The target is a PadR-family DNA-binding transcriptional regulator from Halobacteria.

Target sequence: MSEVFFNLTGFQRDLLYVIADLQQPSGQSVKDAYEISSNAEISDARLYPNLDTLVDEGLLEKGNLDRRTNFYSITERGVEALGTRRTWEDKLLQTEEDQNSIPVSNRS

Starting antibody Fv, with each chain numbered sequentially: VH: QVQLQQWGAGLLKPSETLSLTCAVYGGSLSNSYLSWIRQPPGKGLEWIGEIRSSGIINYNPSLKSRVTMSVDTSKNQFSLKVSSVTAADTAVYFCARQVRGEPYSIVWGKGTTVTVSS VL: QSVLTQPPSASGTPGQRVSISCSGSSSNIENTDVWWYQQLPGTAPKLLIFINSYRPSGVPDRFSGSKSGTSASLAISGLRSEDEADYYCAAREVPLSALVFGTGTKVTVL

A model of the two together, with the target as the first chain:
Amino acid sequence: MSEVFFNLTGFQRDLLYVIADLQQPSGQSVKDAYEISSNAEISDARLYPNLDTLVDEGLLEKGNLDRRTNFYSITERGVEALGTRRTWEDKLLQTEEDQNSIPVSNRS
Amino acid sequence: QVQLQQWGAGLLKPSETLSLTCAVYGGSLSNSYLSWIRQPPGKGLEWIGEIRSSGIINYNPSLKSRVTMSVDTSKNQFSLKVSSVTAADTAVYFCARQVRGEPYSIVWGKGTTVTVSS
Amino acid sequence: QSVLTQPPSASGTPGQRVSISCSGSSSNIENTDVWWYQQLPGTAPKLLIFINSYRPSGVPDRFSGSKSGTSASLAISGLRSEDEADYYCAAREVPLSALVFGTGTKVTVL
Repeated sequence: MSEVFFNLTGFQRDLLYVIADLQQPSGQSVKDAYEISSNAEISDARLYPNLDTLVDEGLLEKGNLDRRTNFYSITERGVEALGTRRTWEDKLLQTEEDQNSIPVSNRS
Repeated sequence: QVQLQQWGAGLLKPSETLSLTCAVYGGSLSNSYLSWIRQPPGKGLEWIGEIRSSGIINYNPSLKSRVTMSVDTSKNQFSLKVSSVTAADTAVYFCARQVRGEPYSIVWGKGTTVTVSS
Repeated sequence: QSVLTQPPSASGTPGQRVSISCSGSSSNIENTDVWWYQQLPGTAPKLLIFINSYRPSGVPDRFSGSKSGTSASLAISGLRSEDEADYYCAAREVPLSALVFGTGTKVTVL
């Protein structure tokens, strides 16, 4: 589960977060939201193969709206993978300081 | 089909805590996005927040300090609390449920009228 | 708090076409998907349009949605008396992902 997330590219990880945030976005909405957050343009040729890889890994579901338009949603497996990654990131960055901090006299 | 029933106290005094519950019938809370929306009398819709399928709760920033949402999967129910209510919290409160992977599946409860005395 | 702006009212006679605008910004409509809800008097909202232009099963094809730039539009062709309702657009606000509703439009059938 967590091993799958560590084997993803940074771009694939970014796409998972964007889709989880938007919930059930169209492919165009994923592209647009990513470009806003990253301040960079991406091509359809980069986007859609990476979305398909995430679907093949079982981290996303793909739904068809018509011949040219799809929507994507994160799977239960994808939710678990993001949760595992976030816990690991929080531990390394110490964003759980209130829970893991050693009390010092000036903080208690 | 899937139906939502909601209940809770409808008449409150200022400073009290609003507490509402929504039960899902004909479907499960698993794989669901669960939300609360309110509508003051004669006004538009205001999103209060949602429980995502990850368990992460996303609140309307303007309400976040006073709002708590929760889920009880064993009862197939989810709940809303709004603390320190004022007359501005008078509204019809709706729960809503959407199945993950089925964006067209959203269903709203019938609403609960909440009145906060001025 | 962000809001999507709609005209407060719109009207038409039976058989006419009525259009409702929904004005937002690059942080919502331009770069996310737009949803439309119908609220009949005294009832909960019902989904009419999802992901800009798609209709759930059971929604008549005389309802259509579109999006261009920072604006979206709902059109009701062949207006009928049962279409008298309030209509709301909705979209996500990026990057915080709050859901934002439009101000609402009351459609009156003359």

The structures here are computed rather than measured, so every effect on binding is a prediction.

## Candidate 1: heavy Y33→P

Heavy Y33→P is predicted to impair binding severely. In the starting design, our initial template for mutation and comparison, this CDR-H1 tyrosine lies against target Q23 and Q24. With proline, the antibody cannot be placed reliably on the target. Proline removes the aromatic ring and also constrains the backbone, and either change could be responsible. The tyrosine stays.

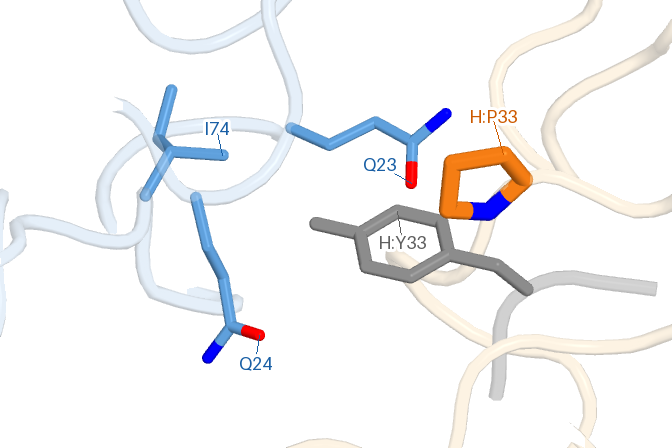
Heavy Y33→P near target Q23, Q24 and I74, with the old side chain gray, the new one orange and target residues blue. The close-ups each come from a single predicted structure, whose polar contacts are dashed; the text follows the consensus of the predictions, so the two can differ.

## Candidate 2: light L99→W

Light L99→W, in CDR-L3, is predicted to improve binding. The leucine has no consistent contact, and the tryptophan only grazes target Q23. Elsewhere, light R92 gains a hydrogen bond to the target D21 backbone and contact with target L22, and the heavy G101 backbone bonds to target S73. Light S97 loosens its hold on target D21, and heavy S54 leaves target V79. The bulky ring may help mostly by repositioning its neighbors. This candidate becomes the template.

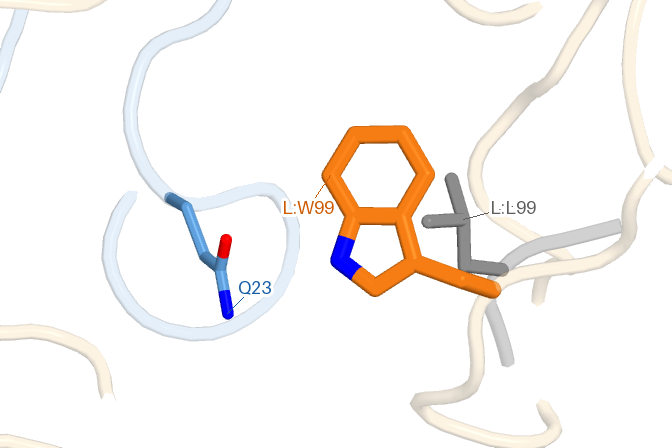
Light L99→W beside target Q23.

## Candidate 3: heavy Y33→F + light D33→N

Together, heavy Y33→F + light D33→N are predicted to impair binding greatly. In the template, the tyrosine rests against target Q23 and Q24, while the CDR-L1 aspartate hydrogen-bonds to the backbone and side chain of target S26. Both mutations look conservative, one removing a hydroxyl and the other a charge, yet no dependable complex emerges. We cannot tell which does the damage, and neither is kept.

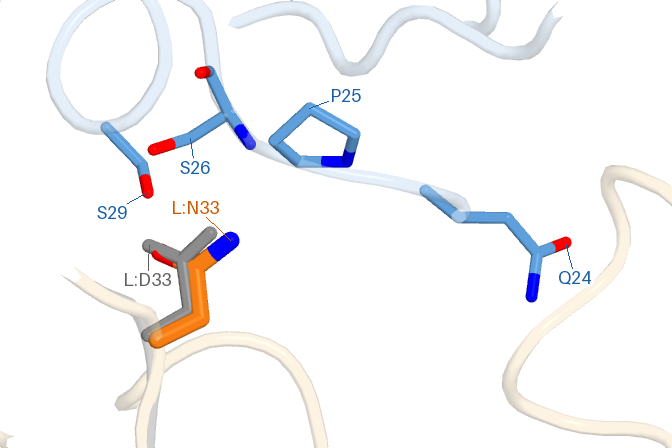
Light D33→N laid onto the template's pose, with target Q24, P25, S26 and S29.

## Candidate 4: heavy R100→L

Heavy R100→L leaves predicted binding about the same. The CDR-H3 arginine hydrogen-bonds to the target I74 backbone and leans on target I74 and E76. Leucine cannot make that bond and only skims target Q24, S73, I74, E76 and V79. The arginine's bond therefore seems worth little overall, perhaps because it barely repays the cost of stripping water from a charged group. The template is unchanged.

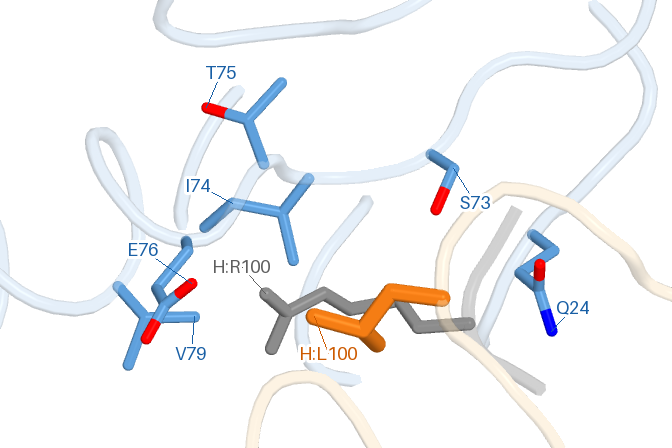
Heavy R100→L among target Q24, S73, I74, T75, E76 and V79.

## Candidate 5: heavy N31→G

No appreciable change in binding is predicted for heavy N31→G. This CDR-H1 asparagine just brushes target E76, and glycine has no lasting contact. A polar side chain at the rim often trades water for target with little gain, which may be why removing it costs so little. The mutation is not carried forward.

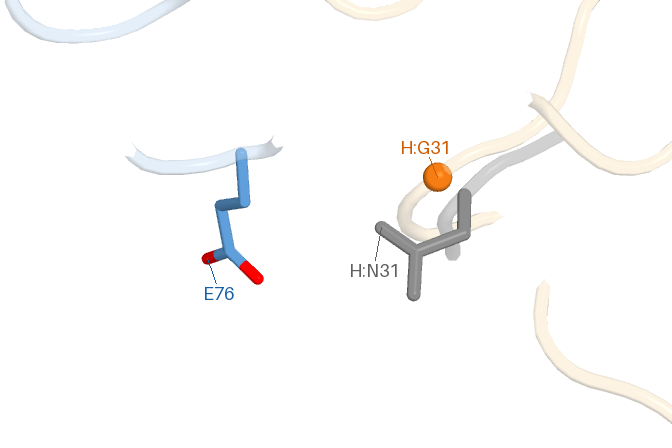
Heavy N31→G beside target E76.

## Candidate 6: heavy Y59→S

Heavy Y59→S, in CDR-H2, is predicted to be neutral for binding. Neither residue engages the target consistently, so the ring appears dispensable. Elsewhere, heavy R100 exchanges its bond to the target I74 backbone for a salt bridge with target E76, and light Y54 loses its packing against target T69. The template keeps its tyrosine.

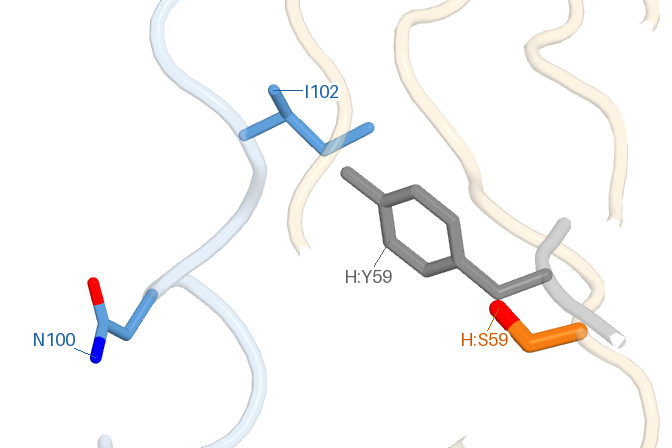
Heavy Y59→S with target N100 and I102.

## Candidate 7: light I51→A

Light I51→A is predicted to impair binding sharply. The CDR-L2 isoleucine sits against target L65 and F71, a hydrophobic patch on the target's strands, and with alanine the complex has no trustworthy arrangement. A lone methyl group probably offers too little nonpolar surface to cover the patch. Isoleucine is retained.

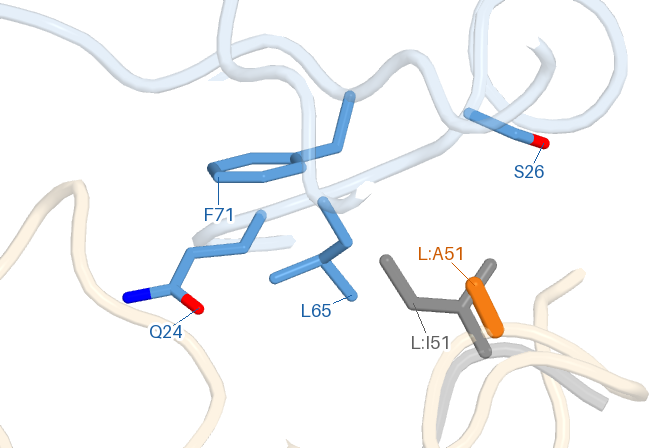
Light I51→A with target Q24, S26, L65 and F71.

## Candidate 8: light R92→L

The CDR-L3 mutation light R92→L is predicted to impair binding. Arginine hydrogen-bonds to the target D21 backbone and lies along target L22 and Q23, whereas leucine keeps only the contact with target L22. The antibody shifts, with heavy R52 picking up a bond to the target D21 backbone and heavy R100 losing its bond to target I74. This site seems to favor a long side chain that donates hydrogen bonds, and the arginine stays.

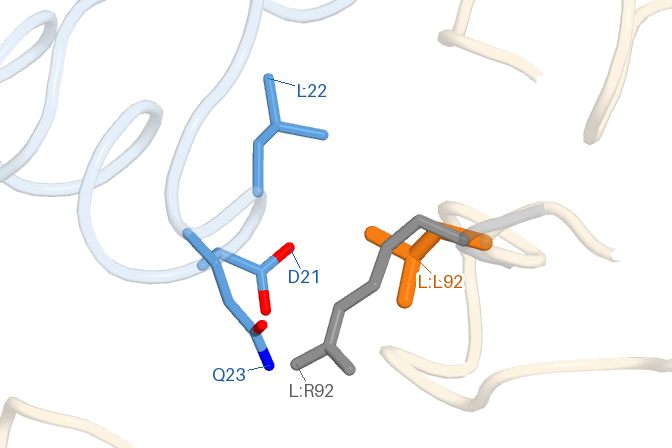
Light R92→L with target D21, L22 and Q23.

## Candidate 9: heavy P103→V

With heavy P103→V, predicted binding is essentially unchanged. Valine covers target Q24 and F71 as the CDR-H3 proline does, suggesting that another compact nonpolar residue will serve. The pose does move. Heavy R52 leaves the target A20 backbone for the target I74 backbone and a salt bridge with target E76. Heavy Y33 replaces heavy G101 in bonding to target S73, and heavy R100 loses packing against target I74. These exchanges apparently cancel, and the template stands.

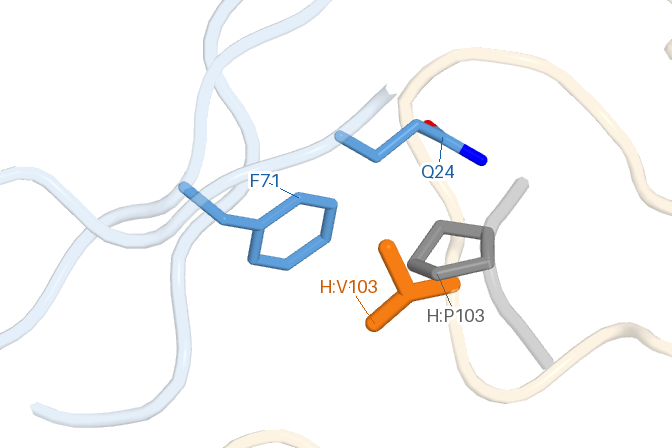
Heavy P103→V with target Q24 and F71.

## Candidate 10: heavy Y33→S + heavy E102→S

The pair heavy Y33→S + heavy E102→S is predicted to impair binding drastically. The template has the tyrosine against target Q23 and Q24 and the glutamate's backbone bonded to target Q24, while the variant has no well-defined placement. Serine could in principle keep a backbone bond, so the missing ring is the likelier cause, though the pair cannot establish that. Both mutations are dropped.

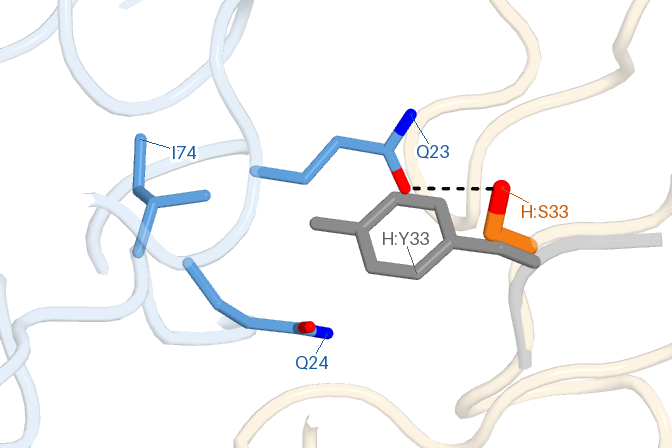
Heavy Y33→S with target Q23, Q24 and I74.

## Candidate 11: heavy I56→S

Heavy I56→S makes little difference to predicted binding. In this template the CDR-H2 isoleucine has only a glancing contact with target S101, which serine gives up. Heavy R52 also loses its bond to the target A20 backbone. Neither contact appears to contribute much, and the template is left as it is.

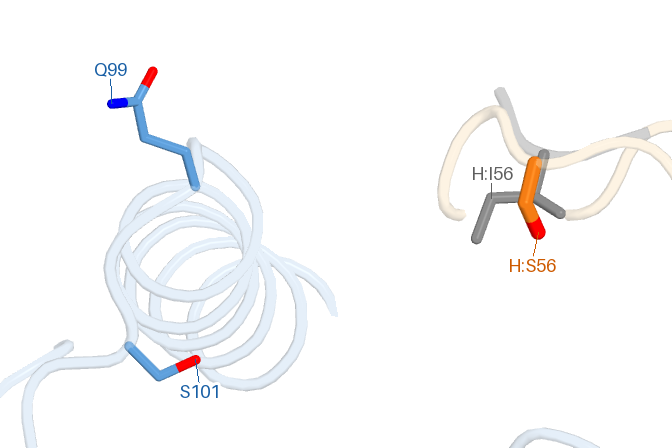
Heavy I56→S with target Q99 and S101.

## Candidate 12: heavy R100→I

Heavy R100→I is predicted to improve binding. Isoleucine gives up the arginine's bond to the target I74 backbone and only lightly meets target Q24, E61, S73 and I74. As the antibody shifts, heavy R52 leaves target A20, takes over that backbone bond, forms a salt bridge with target E76 and settles against target V79. Heavy Y33 loses target Q24, and heavy G101 loses target S73.

The new position of heavy R52 may contribute, but candidate 9 makes similar bonds without benefit. Nor is removing the arginine enough, since leucine here is neutral. The contacts explain the gain only in part. This candidate becomes the template.

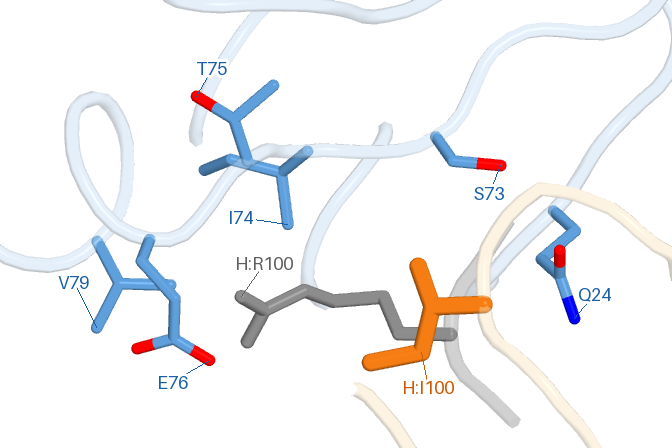
Heavy R100→I among target Q24, S73, I74, T75, E76 and V79.

## Candidate 13: heavy R52→L

In CDR-H2, heavy R52→L is predicted to impair binding. Leucine still meets target V79, but it can neither bond to the target I74 backbone nor pair with target E76. Heavy S54 loses its own bond to target E76 as well. The heavy N31 backbone now reaches that glutamate, and heavy Y33 and P103 regain target Q24, but these contacts apparently do not replace the arginine's polar ones. Arginine is kept.

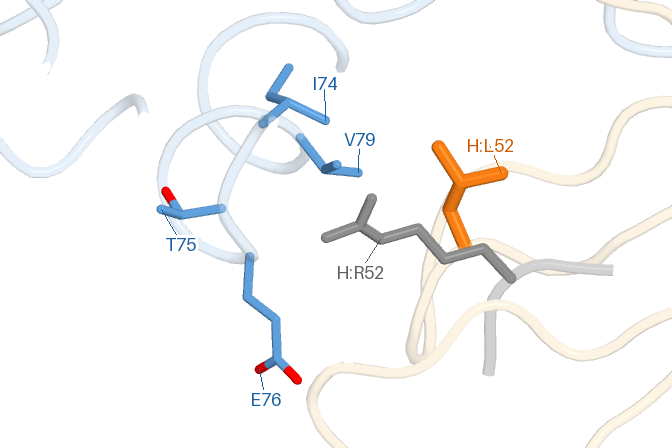
Heavy R52→L with target I74, T75, E76 and V79.

## Candidate 14: heavy E102→A + heavy P103→E

Combining heavy E102→A + heavy P103→E is predicted to impair binding severely. In the template, the glutamate grazes target Q24 and the proline rests on target F71. The variant yields no reliable complex. Since valine was tolerated in place of the proline, a plausible cause is the charge introduced beside a hydrophobic ring, although the alanine's share is unknown. Neither mutation goes forward.

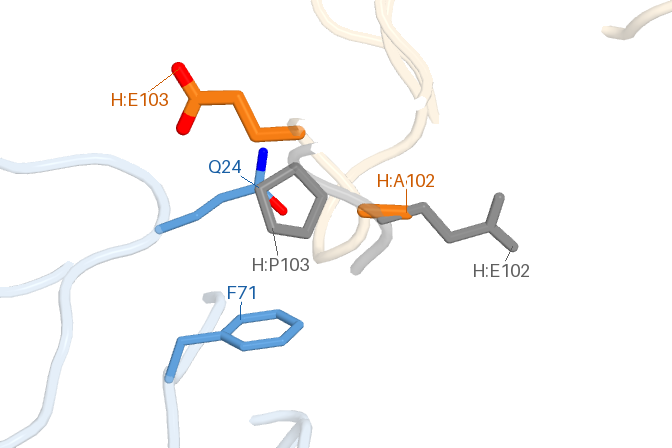
Heavy E102→A + heavy P103→E laid onto the template's pose, with target Q24 and F71.

## Candidate 15: heavy R52→K

Heavy R52→K is predicted to impair binding. Lysine keeps the positive charge but bonds to the target A20 backbone, abandoning target I74, E76 and V79. Heavy S54 loses target E76 and light V94 loses target L22, while heavy Y33 and P103 regain target Q24. Taken with the leucine result, this suggests that the site favors arginine's broad guanidinium group, which can bridge a backbone carbonyl and a carboxylate. The template is unchanged.

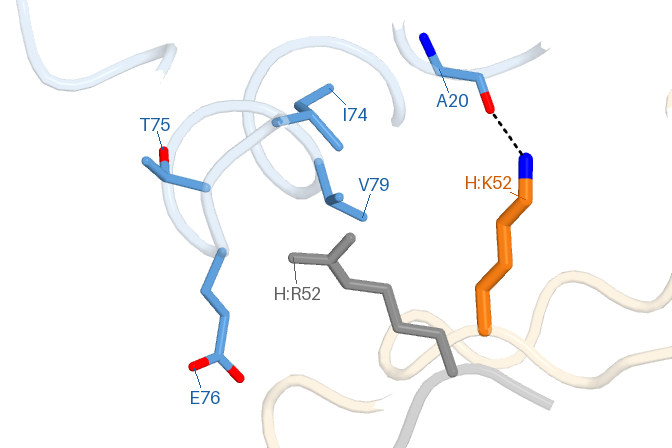
Heavy R52→K with target A20, I74, T75, E76 and V79.

## Candidate 16: heavy R52→I + light D33→H

Heavy R52→I + light D33→H is predicted to impair binding greatly. The antibody adopts a different pose. The isoleucine lies against target D21 and L22 instead of the arginine's site around target E76, and the histidine meets target S73 in place of the aspartate's bonds to target S26 and S29. Each chain seems to lose a polar anchor, so neither mutation can be blamed alone. Both are discarded.

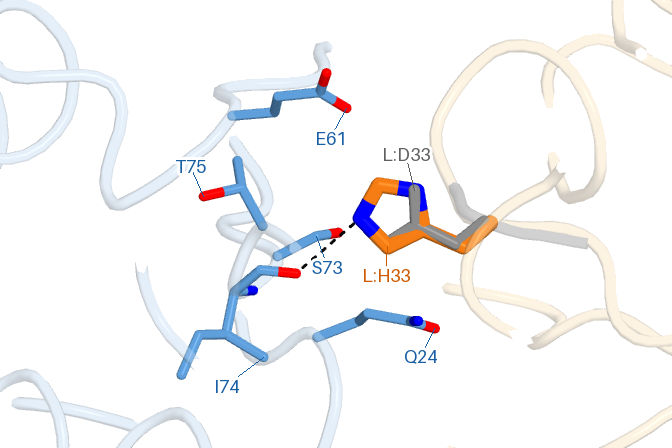
Light D33→H, with the template laid onto the new pose, near target Q24, E61, S73, I74 and T75.

## Candidate 17: heavy I56→A + light P95→L

Together, heavy I56→A + light P95→L are predicted to improve binding. Alanine gives up the contact that heavy I56 now makes with target V79. In CDR-L3, where proline only brushes target D21, the leucine's backbone hydrogen-bonds to it. Heavy P103 regains target Q24, and light V94 leaves target L22. Proline has no backbone NH, so replacing it plausibly supplies a donor for the aspartate, but neither mutation is tested alone. Both enter the template.

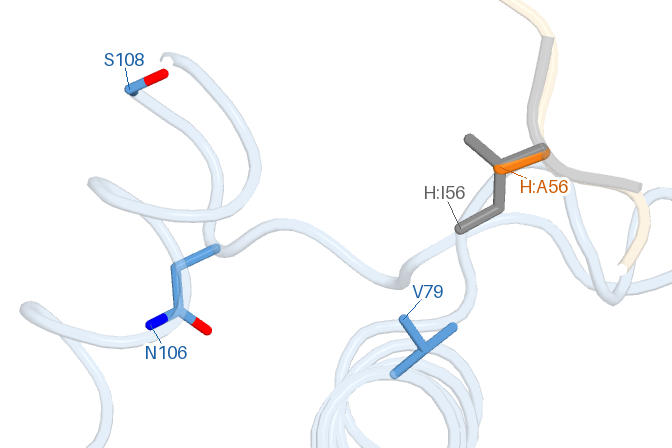
Heavy I56→A with target V79, N106 and S108.

## Candidate 18: light I51→N

Light I51→N is predicted to impair binding by a wide margin. Asparagine keeps contact with target L65 and adds a hydrogen bond to the target Q24 backbone, but it loses target F71, and the heavy G101 backbone no longer bonds to target Q24. As with alanine, the likely problem is poor coverage of the hydrophobic patch, for which the new bond does not compensate. Isoleucine stays.

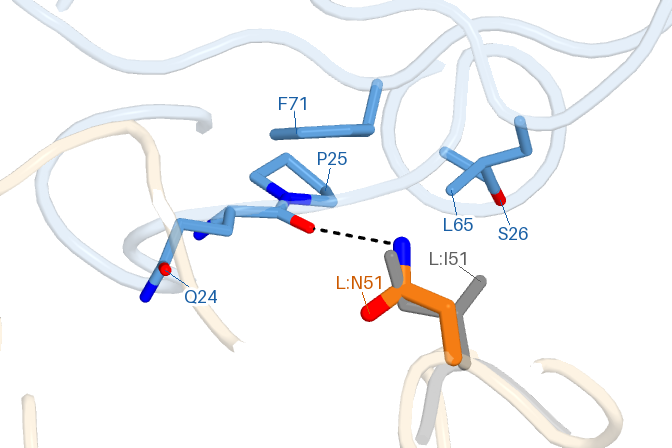
Light I51→N with target Q24, P25, S26, L65 and F71.

## What the predictions favor

The best design overall is candidate 17, which carries heavy I56→A + heavy R100→I + light P95→L + light L99→W. Together these are predicted to improve binding greatly over the start, and the interface is modeled with confidence.

Final sequence: VH: QVQLQQWGAGLLKPSETLSLTCAVYGGSLSNSYLSWIRQPPGKGLEWIGEIRSSGAINYNPSLKSRVTMSVDTSKNQFSLKVSSVTAADTAVYFCARQVIGEPYSIVWGKGTTVTVSS VL: QSVLTQPPSASGTPGQRVSISCSGSSSNIENTDVWWYQQLPGTAPKLLIFINSYRPSGVPDRFSGSKSGTSASLAISGLRSEDEADYYCAAREVLLSAWVFGTGTKVTVL

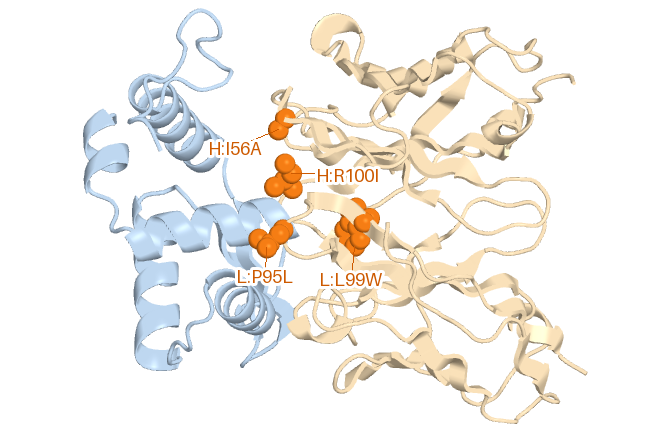
The whole final complex, with the target pale blue, the antibody pale orange and side chains that differ from the start as orange spheres.

The modeled interface centers on the target stretch from D21 to S29, which is met largely by hydrogen bonds. Target D21 bonds to light R92, L95 and S97, target Q23 to heavy E50 and light W99, target Q24 to heavy Q98 and the CDR-H3 backbone, and target S26 and S29 to light D33. Here the predictions favor arginine at light 92, tryptophan at light 99 and tyrosine at heavy 33. Aspartate at light 33 and a free backbone NH at light 95 also look favorable, though that evidence comes only from paired mutations.

At target L65 and F71, the predictions favor nonpolar cover, with isoleucine at light 51 and proline or valine at heavy 103. At target I74 and E76, they favor arginine at heavy 52, with isoleucine nearby at heavy 100. Heavy 31, 56 and 59 tolerate smaller residues.

The changes to avoid, on these predictions, are a small or polar residue at light 51, leucine or lysine at heavy 52, leucine at light 92, loss of the tyrosine at heavy 33 and probably a negative charge at heavy 103.